Side-chain preferences of a minibinder against Archaeoglobus fulgidus AF_1993

The surface covered by the binder on AF_1993, an uncharacterized protein of Archaeoglobus fulgidus, comprised several stretches of strand, their adjoining loops and a short helical segment near the start of the chain. It was rich in tyrosine and mixed aliphatic side chains with polar ones. The binder was a minibinder of 93 residues. No experiment supports the structures or binding outcomes described here; all are computed predictions.

The target sequence, possibly a single domain of the protein, was: NYYYEANYDKELVAYDEGVFNDRVHFTSELLGPGTYRIIAGGTGIVEDIEIIDRSGNVVAKHEDTTNLLYGSSNSFVVRVNYAPPNPGEEYEATIEIYRYVEK

The starting binder sequence was: SKVRIVIKITADSPEEAWRLLEEILRFATELARKLGILLMYHIKVEDGRFEIEIFVEAEDPEVAREFAKKIEQLAREIADQMGVKVEITIEVE

Folding the sequences together gives this model.
């Protein structure tokens, strides 16, 4: 039992899934301040998870990660970039974003 | 001005590591709000090790540096009280 998990709930704030054969990205709505768990999945390659500020600037980039625990004192947008495992190959892409809220 | 603070936490249990992390973030968030500075953080958990990267951006470089100093002081004080080991690195740009 984690102290953090015992005192916080996870609220699903974004979810999407699809089947693709080319590079695609997922871009979230503007997320408010807080701590988030960002989980990118599927059978394709997750190239990176980008954090974008309110002005549209990429302020953080996390390569080779599919499960990111990230927080900010300001609003931000999450963008996840996906690629096929082999050129033209069909793949699944998923994204789940949870916000930690106090119980 | 930008400052990066890396805190690596070694604790006897995940619960202790999370407790220290929560204390640090509660203080950092409140202080950032009071000083009007941008705070971002990335929490990494690998093989029972907790690491948090905290990024601070403020117009006045002295404000950013003082913020980082206060975070380090708090982290070390709480870690000592809890019997938890921390390794803290501060990088100023």
């Amino acid at each position: 039992n984690y102290y953090y998990e015992a005192n916080y709930d996870k609220e699903l704030v974004a979810y999407d899934e699809g089947v693709f054969n080319d590079r695609v990205h997922f871009t979230s709505e503007l997320l408010g301040p807080g701590t988030y768990r960002i989980i990118a999945g599927g059978t394709g390659i997750v190239e990176d998870i980008e954090i974008i500020d309110r002005s549209g600037n990429v302020v953080a980039k996390h390569e080779d990660t599919t499960n990111l625990l990230y927080g900010s004192s300001n609003s931000f947008v999450v963008r996840v970039n996906y690629a096929p495992p082999n050129p033209g190959e069909e793949y699944e892409a998923t994204i789940e974003i949870y916000r930690y809220v106090e119980k | 001005s930008k400052v990066r603070i890396v805190i690596k936490i070694t604790a006897d249990s995940p619960e202790e590591a999370w407790r220290l992390l929560e204390e640090i973030l509660r203080f950092a968030t409140e202080l950032a709000r009071k000083l009007g500075i941008l705070l971002m953080y990335h929490i990494k958990v690998e093989d029972g090790r907790f690491e948090i990267e905290i990024f601070v951006e403020a117009e006045d470089p002295e404000v950013a540096r003082e913020f980082a100093k206060k975070i380090e002081q708090l982290a070390r004080e709480i870690a000592d009280q809890m019997g938890v080991k921390v390794e803290i690195t501060i990088e100023v740009e």

On the target, the helical part of the site consisted of Tyr3, Tyr4 and Asn7. The strands contributed Gly34, Thr35, Val59, His62 and the run from Leu68 to Ser72, and the loops added Tyr8, Asp64, Thr65, Ser73 and Asn74. Each mutant was made from, and compared with, the best design at that point, termed the parent sequence.

(1) The edit p.His42Ile lay in the binder's second strand. No contacts could be assigned to His42, because the starting design had no reliable placement on the target. When isoleucine was tried, modelled binding held about steady, and the parent sequence was kept. The mutant could be placed, with Ile42 against target His62 and Leu68, but this nonpolar contact was apparently too little to confer an advantage.

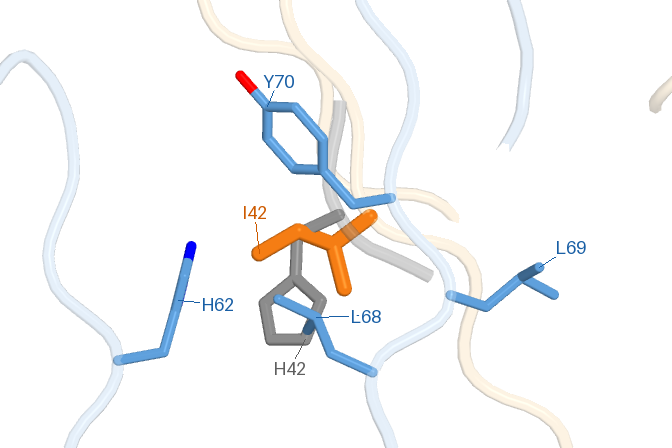
The edit p.His42Ile, with the old side chain in gray, the new one in orange, and target His62, Leu68, Leu69 and Tyr70 in blue. Dashes in these pictures mark polar contacts in a single prediction; only those that persist from model to model count as bonds in the text.

(2) The edit p.His42Lys replaced the same histidine, its partners still undefined, with a flexible, positively charged residue. On introducing it, what emerged was looser predicted binding, and the edit was set aside. This mutant also lacked a dependable pose, so contacts could not explain the decline.

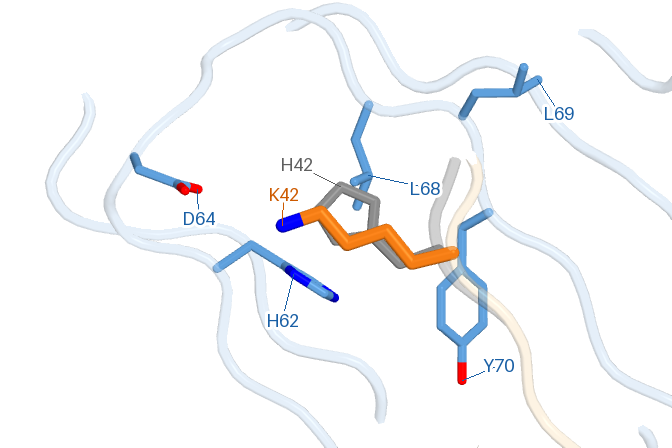
The edit p.His42Lys, shown with target His62, Asp64 and Leu68 to Tyr70.

(3) In p.His42Gln, that histidine gave way to a neutral amide. Of the two, the parent sequence and the mutant, the better predicted binder was the parent sequence. The complex again remained uncertain, although the result suggested that a capacity for hydrogen bonding was insufficient at this position.

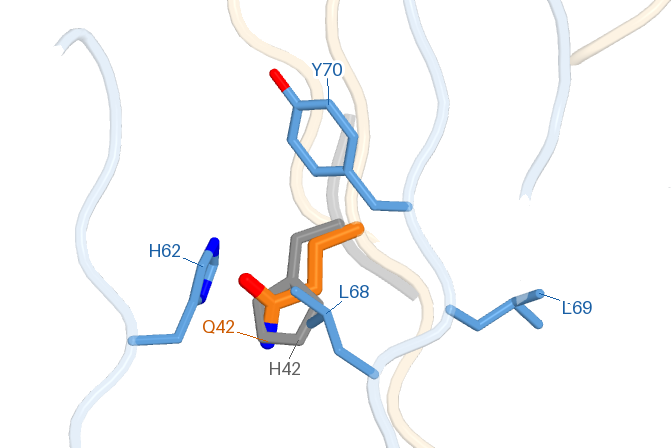
The edit p.His42Gln beside target His62, Leu68, Leu69 and Tyr70.

(4) The edit p.His42Arg exchanged the unplaced histidine for a long side chain ending in a guanidinium group. When it was introduced, predicted binding improved greatly, and the mutant became the parent sequence. Arg42 lay against target His62 and Leu68, hydrogen-bonded to His62 and formed a salt bridge with Asp64. Since lysine had offered charge and isoleucine packing without benefit, arginine probably succeeded by combining both with the reach and flat geometry of its tip.

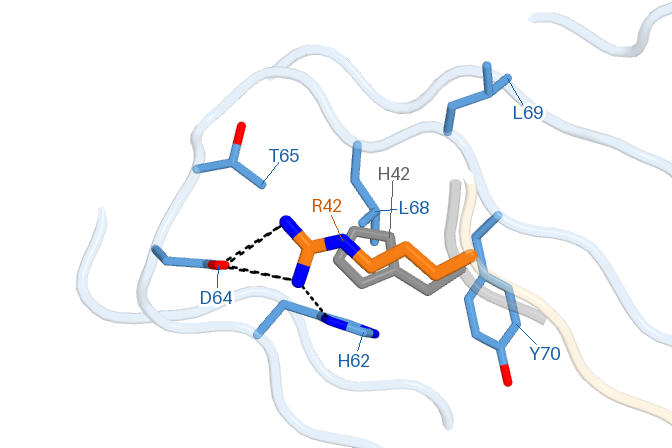
The edit p.His42Arg among target His62, Asp64, Thr65 and Leu68 to Tyr70.

(5) The edit p.Met40Gln altered a residue on the same face of the second strand, where methionine had rested on target Val59, Tyr70 and Ser72. Predicted affinity was classed as essentially unaltered, and the parent sequence stood. Gln40 kept the packing on Tyr70 and hydrogen-bonded to that residue and to the Val59 backbone. Binder Leu39 and Val45 also gained packing against target Ser73 and Asn1, respectively. The new bonds may only have repaid the lost nonpolar contact and the cost of removing water from an amide.

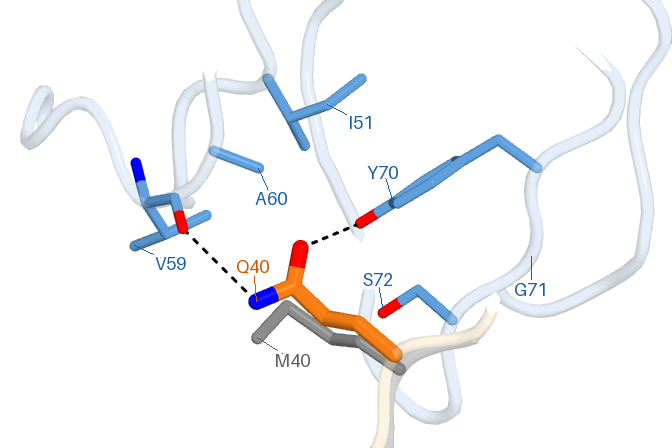
The edit p.Met40Gln, with target residues including Val59, Ala60, Tyr70 and Ser72.

(6) With p.Met40Glu, an acid was tried in place of the methionine that touched target Val59, Tyr70 and Ser72. Binding dropped in the model, and methionine was retained. Glu40 both contacted and hydrogen-bonded to Tyr70. Elsewhere, binder Trp18 reached target Leu69 and binder Glu22 reached target Asn7, while binder Leu38 parted from target Asn74. Because the similarly shaped glutamine had been tolerated, negative charge was the likely liability.

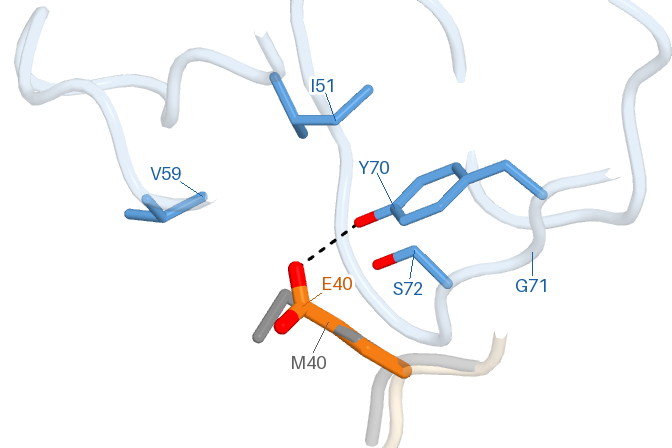
The edit p.Met40Glu, shown with target Ile51, Val59 and Tyr70 to Ser72.

(7) The edit p.Met40Arg brought the opposite charge to the methionine's place over target Val59, Tyr70 and Ser72. Its introduction gave tighter predicted binding, and it was carried forward. Arg40 packed against Val59 and Tyr70. Its aliphatic stem plausibly stood in for methionine, and the order of the variants (positive, then neutral, then negative) suggested an electrostatic preference, although no salt bridge appeared at this position.

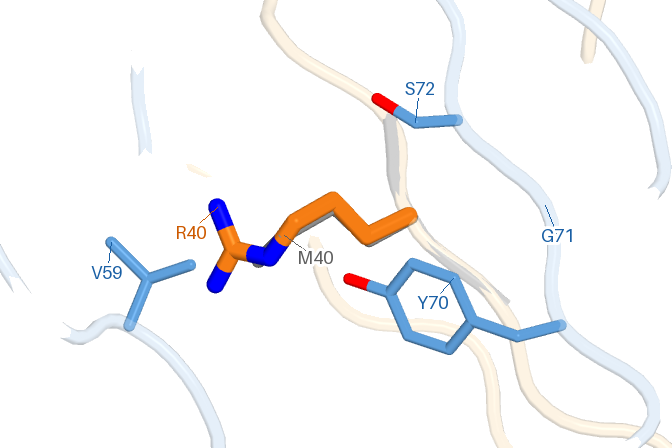
The edit p.Met40Arg beside target Val59, Tyr70, Gly71 and Ser72.

(8) The edit p.Arg42Ser shortened the residue that hydrogen-bonded to target His62, paired with Asp64 and leaned on Leu68. Between parent sequence and mutant, the better predicted binder was by far the parent sequence. The serine mutant could no longer be positioned with confidence. Serine presumably lacked the length and charge to replace those interactions, consistent with an anchoring role for Arg42.

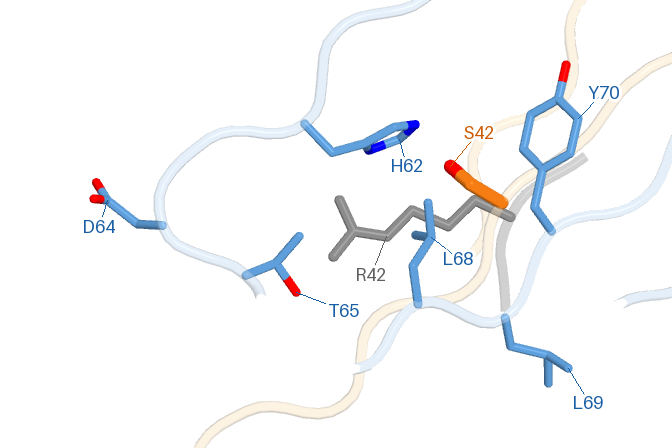
The edit p.Arg42Ser among target His62, Asp64, Thr65 and Leu68 to Tyr70.

(9) The edit p.Thr29Ile lay in the binder's first helix, where threonine had no persistent contact with the target. When it entered the parent sequence, predicted binding stayed about level, and the edit was not retained. Ile29 likewise found no lasting partner. Binder Glu15 gained a hydrogen bond to target Tyr3, binder Glu22 packed on the same tyrosine, and binder Lys44 formed a salt bridge with target Asp64, all without evident net benefit.

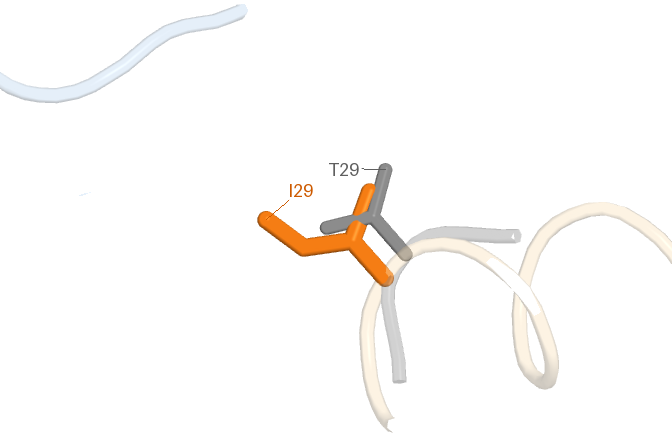
The edit p.Thr29Ile, with no target residue near enough to be drawn.

(10) In p.Thr29Glu, the same threonine, which lacked a stable target partner, became an acid. Predicted affinity was classed as compromised, leaving the parent sequence unchanged. Glu29 made no sustained contact either, but others along the helix were rearranged. Binder Trp18 moved from target Asn1 and Tyr3 to Asn7 and Tyr8, and binder Pro14 replaced Glu15 against target Tyr3. The helix may have been seated less favorably, though the contacts gave no direct explanation.

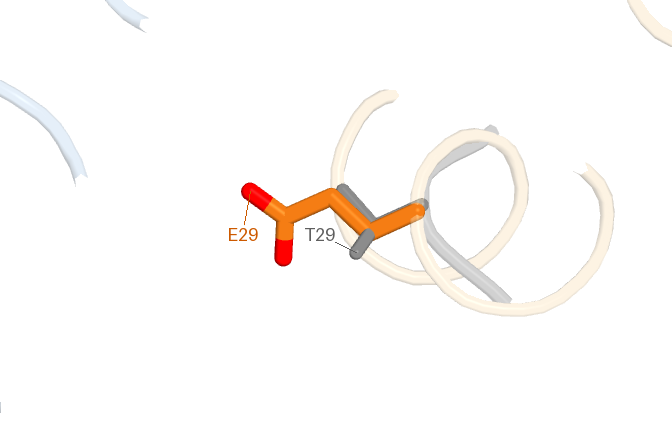
The edit p.Thr29Glu, with no target residue within drawing range.

(11) Leucine was tried through p.Thr29Leu, again replacing the threonine that made no regular target contact. Modelled binding rose, and the mutant became the parent sequence. Leu29 only grazed target Ser73, while binder Tyr41 gained packing against target Ser72. So marginal a contact hardly accounted for the result. Leucine suits a helix better than β-branched threonine or isoleucine and, unlike glutamate, is nonpolar, so it may have steadied the binder's own fold.

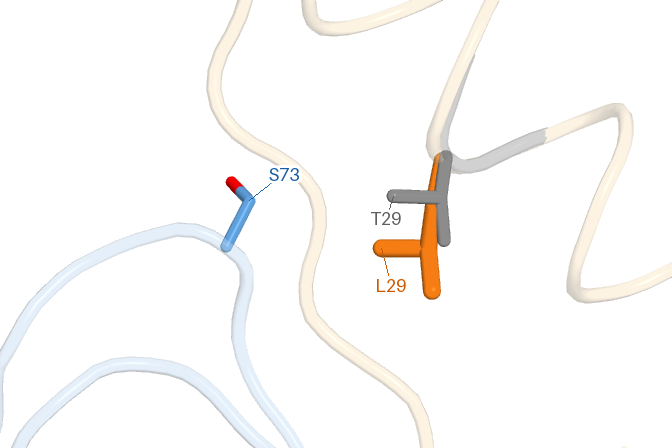
The edit p.Thr29Leu, shown with target Ser73.

(12) The edits p.Pro14Phe and p.Tyr41Leu were made together. Pro14, in the first helix, had touched target Tyr3. Tyr41, in the second strand, had packed on target Thr35, Gly71 and Ser72, with a hydrogen bond to Thr35 and a main-chain pairing with Gly71. Introducing both gave much looser predicted binding, and neither was kept. No trustworthy pose remained from which to read new contacts. Loss of the tyrosine's ring and hydroxyl was a plausible cause, but could not be separated from the added bulk at position 14.

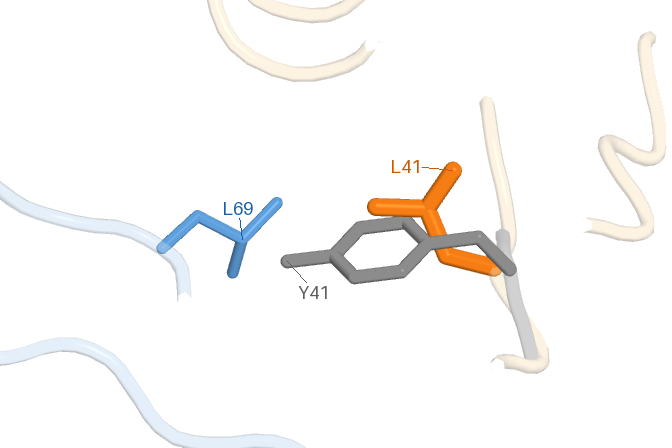
The edit p.Tyr41Leu near target Leu69, with the old binder superposed on the new pose.

(13) The edits p.Trp18Phe and p.Leu39Ile were also paired. Trp18, in the first helix, had rested on target Tyr4, while the backbone of Leu39, in the second strand, had hydrogen-bonded to target Ser73, including its main chain. Of parent sequence and mutant, the mutant was by far the better predicted binder, and both edits were carried forward. Phe18 nestled against target Tyr3, Tyr4 and Asn7, and the Ile39 backbone bonded to Ser72 as well as Ser73. Binder Arg40 gained a hydrogen bond to target Tyr70, as did binder Tyr41 to the backbone of target Gly34. Binder Ile43 met target Tyr4, whereas binder Glu15 left target Tyr3. The smaller ring may have fitted the target helix better, and isoleucine may have stiffened the strand, but neither edit was tested alone.

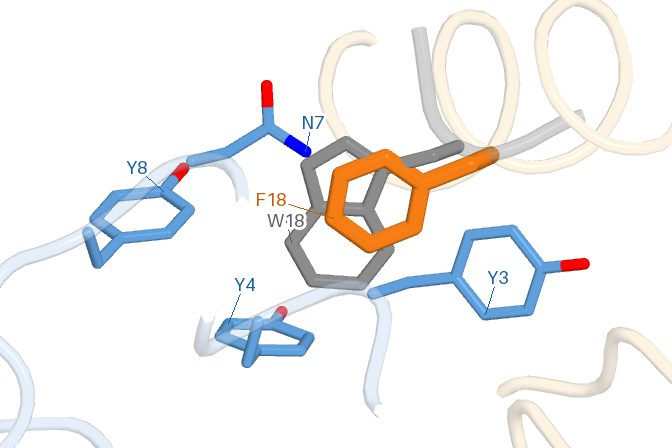
The edit p.Trp18Phe among target Tyr3, Tyr4, Asn7 and Tyr8.

(14) The edit p.Ile39Phe placed an aromatic ring on the residue whose backbone bonded to target Ser72 and Ser73. When it was introduced, predicted binding declined, and isoleucine was kept. Phe39 preserved the bonds to Ser73 and packed against it, but lost the bond to Ser72. Binder Phe18 reached target Tyr8, and binder Arg42 traded packing on target His62 for a hydrogen bond. The bulkier side chain probably disturbed the close alignment of the strand.

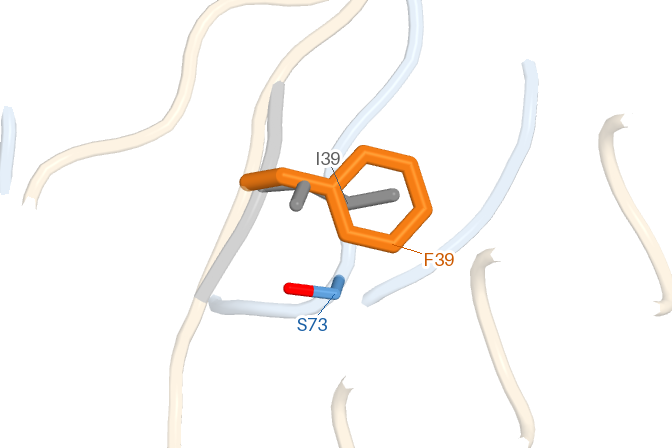
The edit p.Ile39Phe beside target Ser73.

The best design overall was mutant 13, which carried p.Trp18Phe, p.Thr29Leu, p.Leu39Ile, p.Met40Arg and p.His42Arg. It was predicted to bind far better than the starting design, and its interface was modelled with confidence.

Its sequence was: SKVRIVIKITADSPEEAFRLLEEILRFALELARKLGILIRYRIKVEDGRFEIEIFVEAEDPEVAREFAKKIEQLAREIADQMGVKVEITIEVE

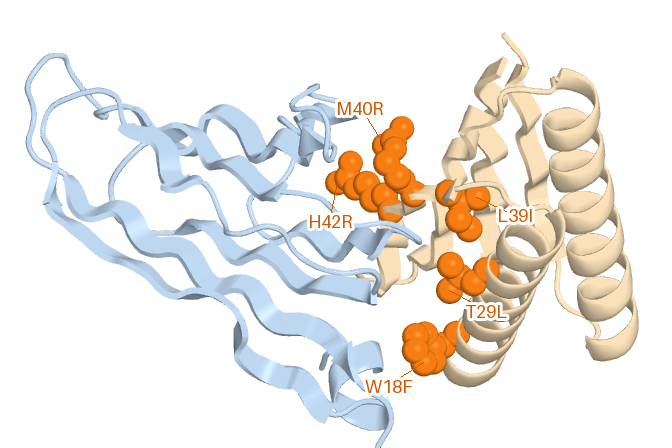
The whole final complex, with the target in pale blue, the binder in pale orange and the side chains that differ from the start as orange spheres.

Taken together, the predictions favored a binder whose second strand paired with the target backbone, joining binder Ile39, Tyr41 and Ile43 to target Ser73, Gly71 and Leu69, respectively. The clearest side-chain preference was for arginine at position 42, lying across target His62, Leu68 and Tyr70 and bridging to Asp64. Arginine was also preferred at position 40, over target Val59 and Tyr70, while tyrosine at position 41 engaged target Gly34 and Thr35. Binder Pro14, Phe18, Ile43, Val45 and Phe50 presented a nonpolar face to the target's tyrosine-rich helix, and binder Glu22 and Leu38 met target Tyr8 and Asn74, respectively. Phenylalanine at 18 and isoleucine at 39 were favored as a pair, and leucine was favored at the peripheral position 29. The predictions argued against short, neutral or lysine replacements for Arg42, glutamate at 29 or 40, phenylalanine at 39, and the combination of phenylalanine at 14 with leucine at 41.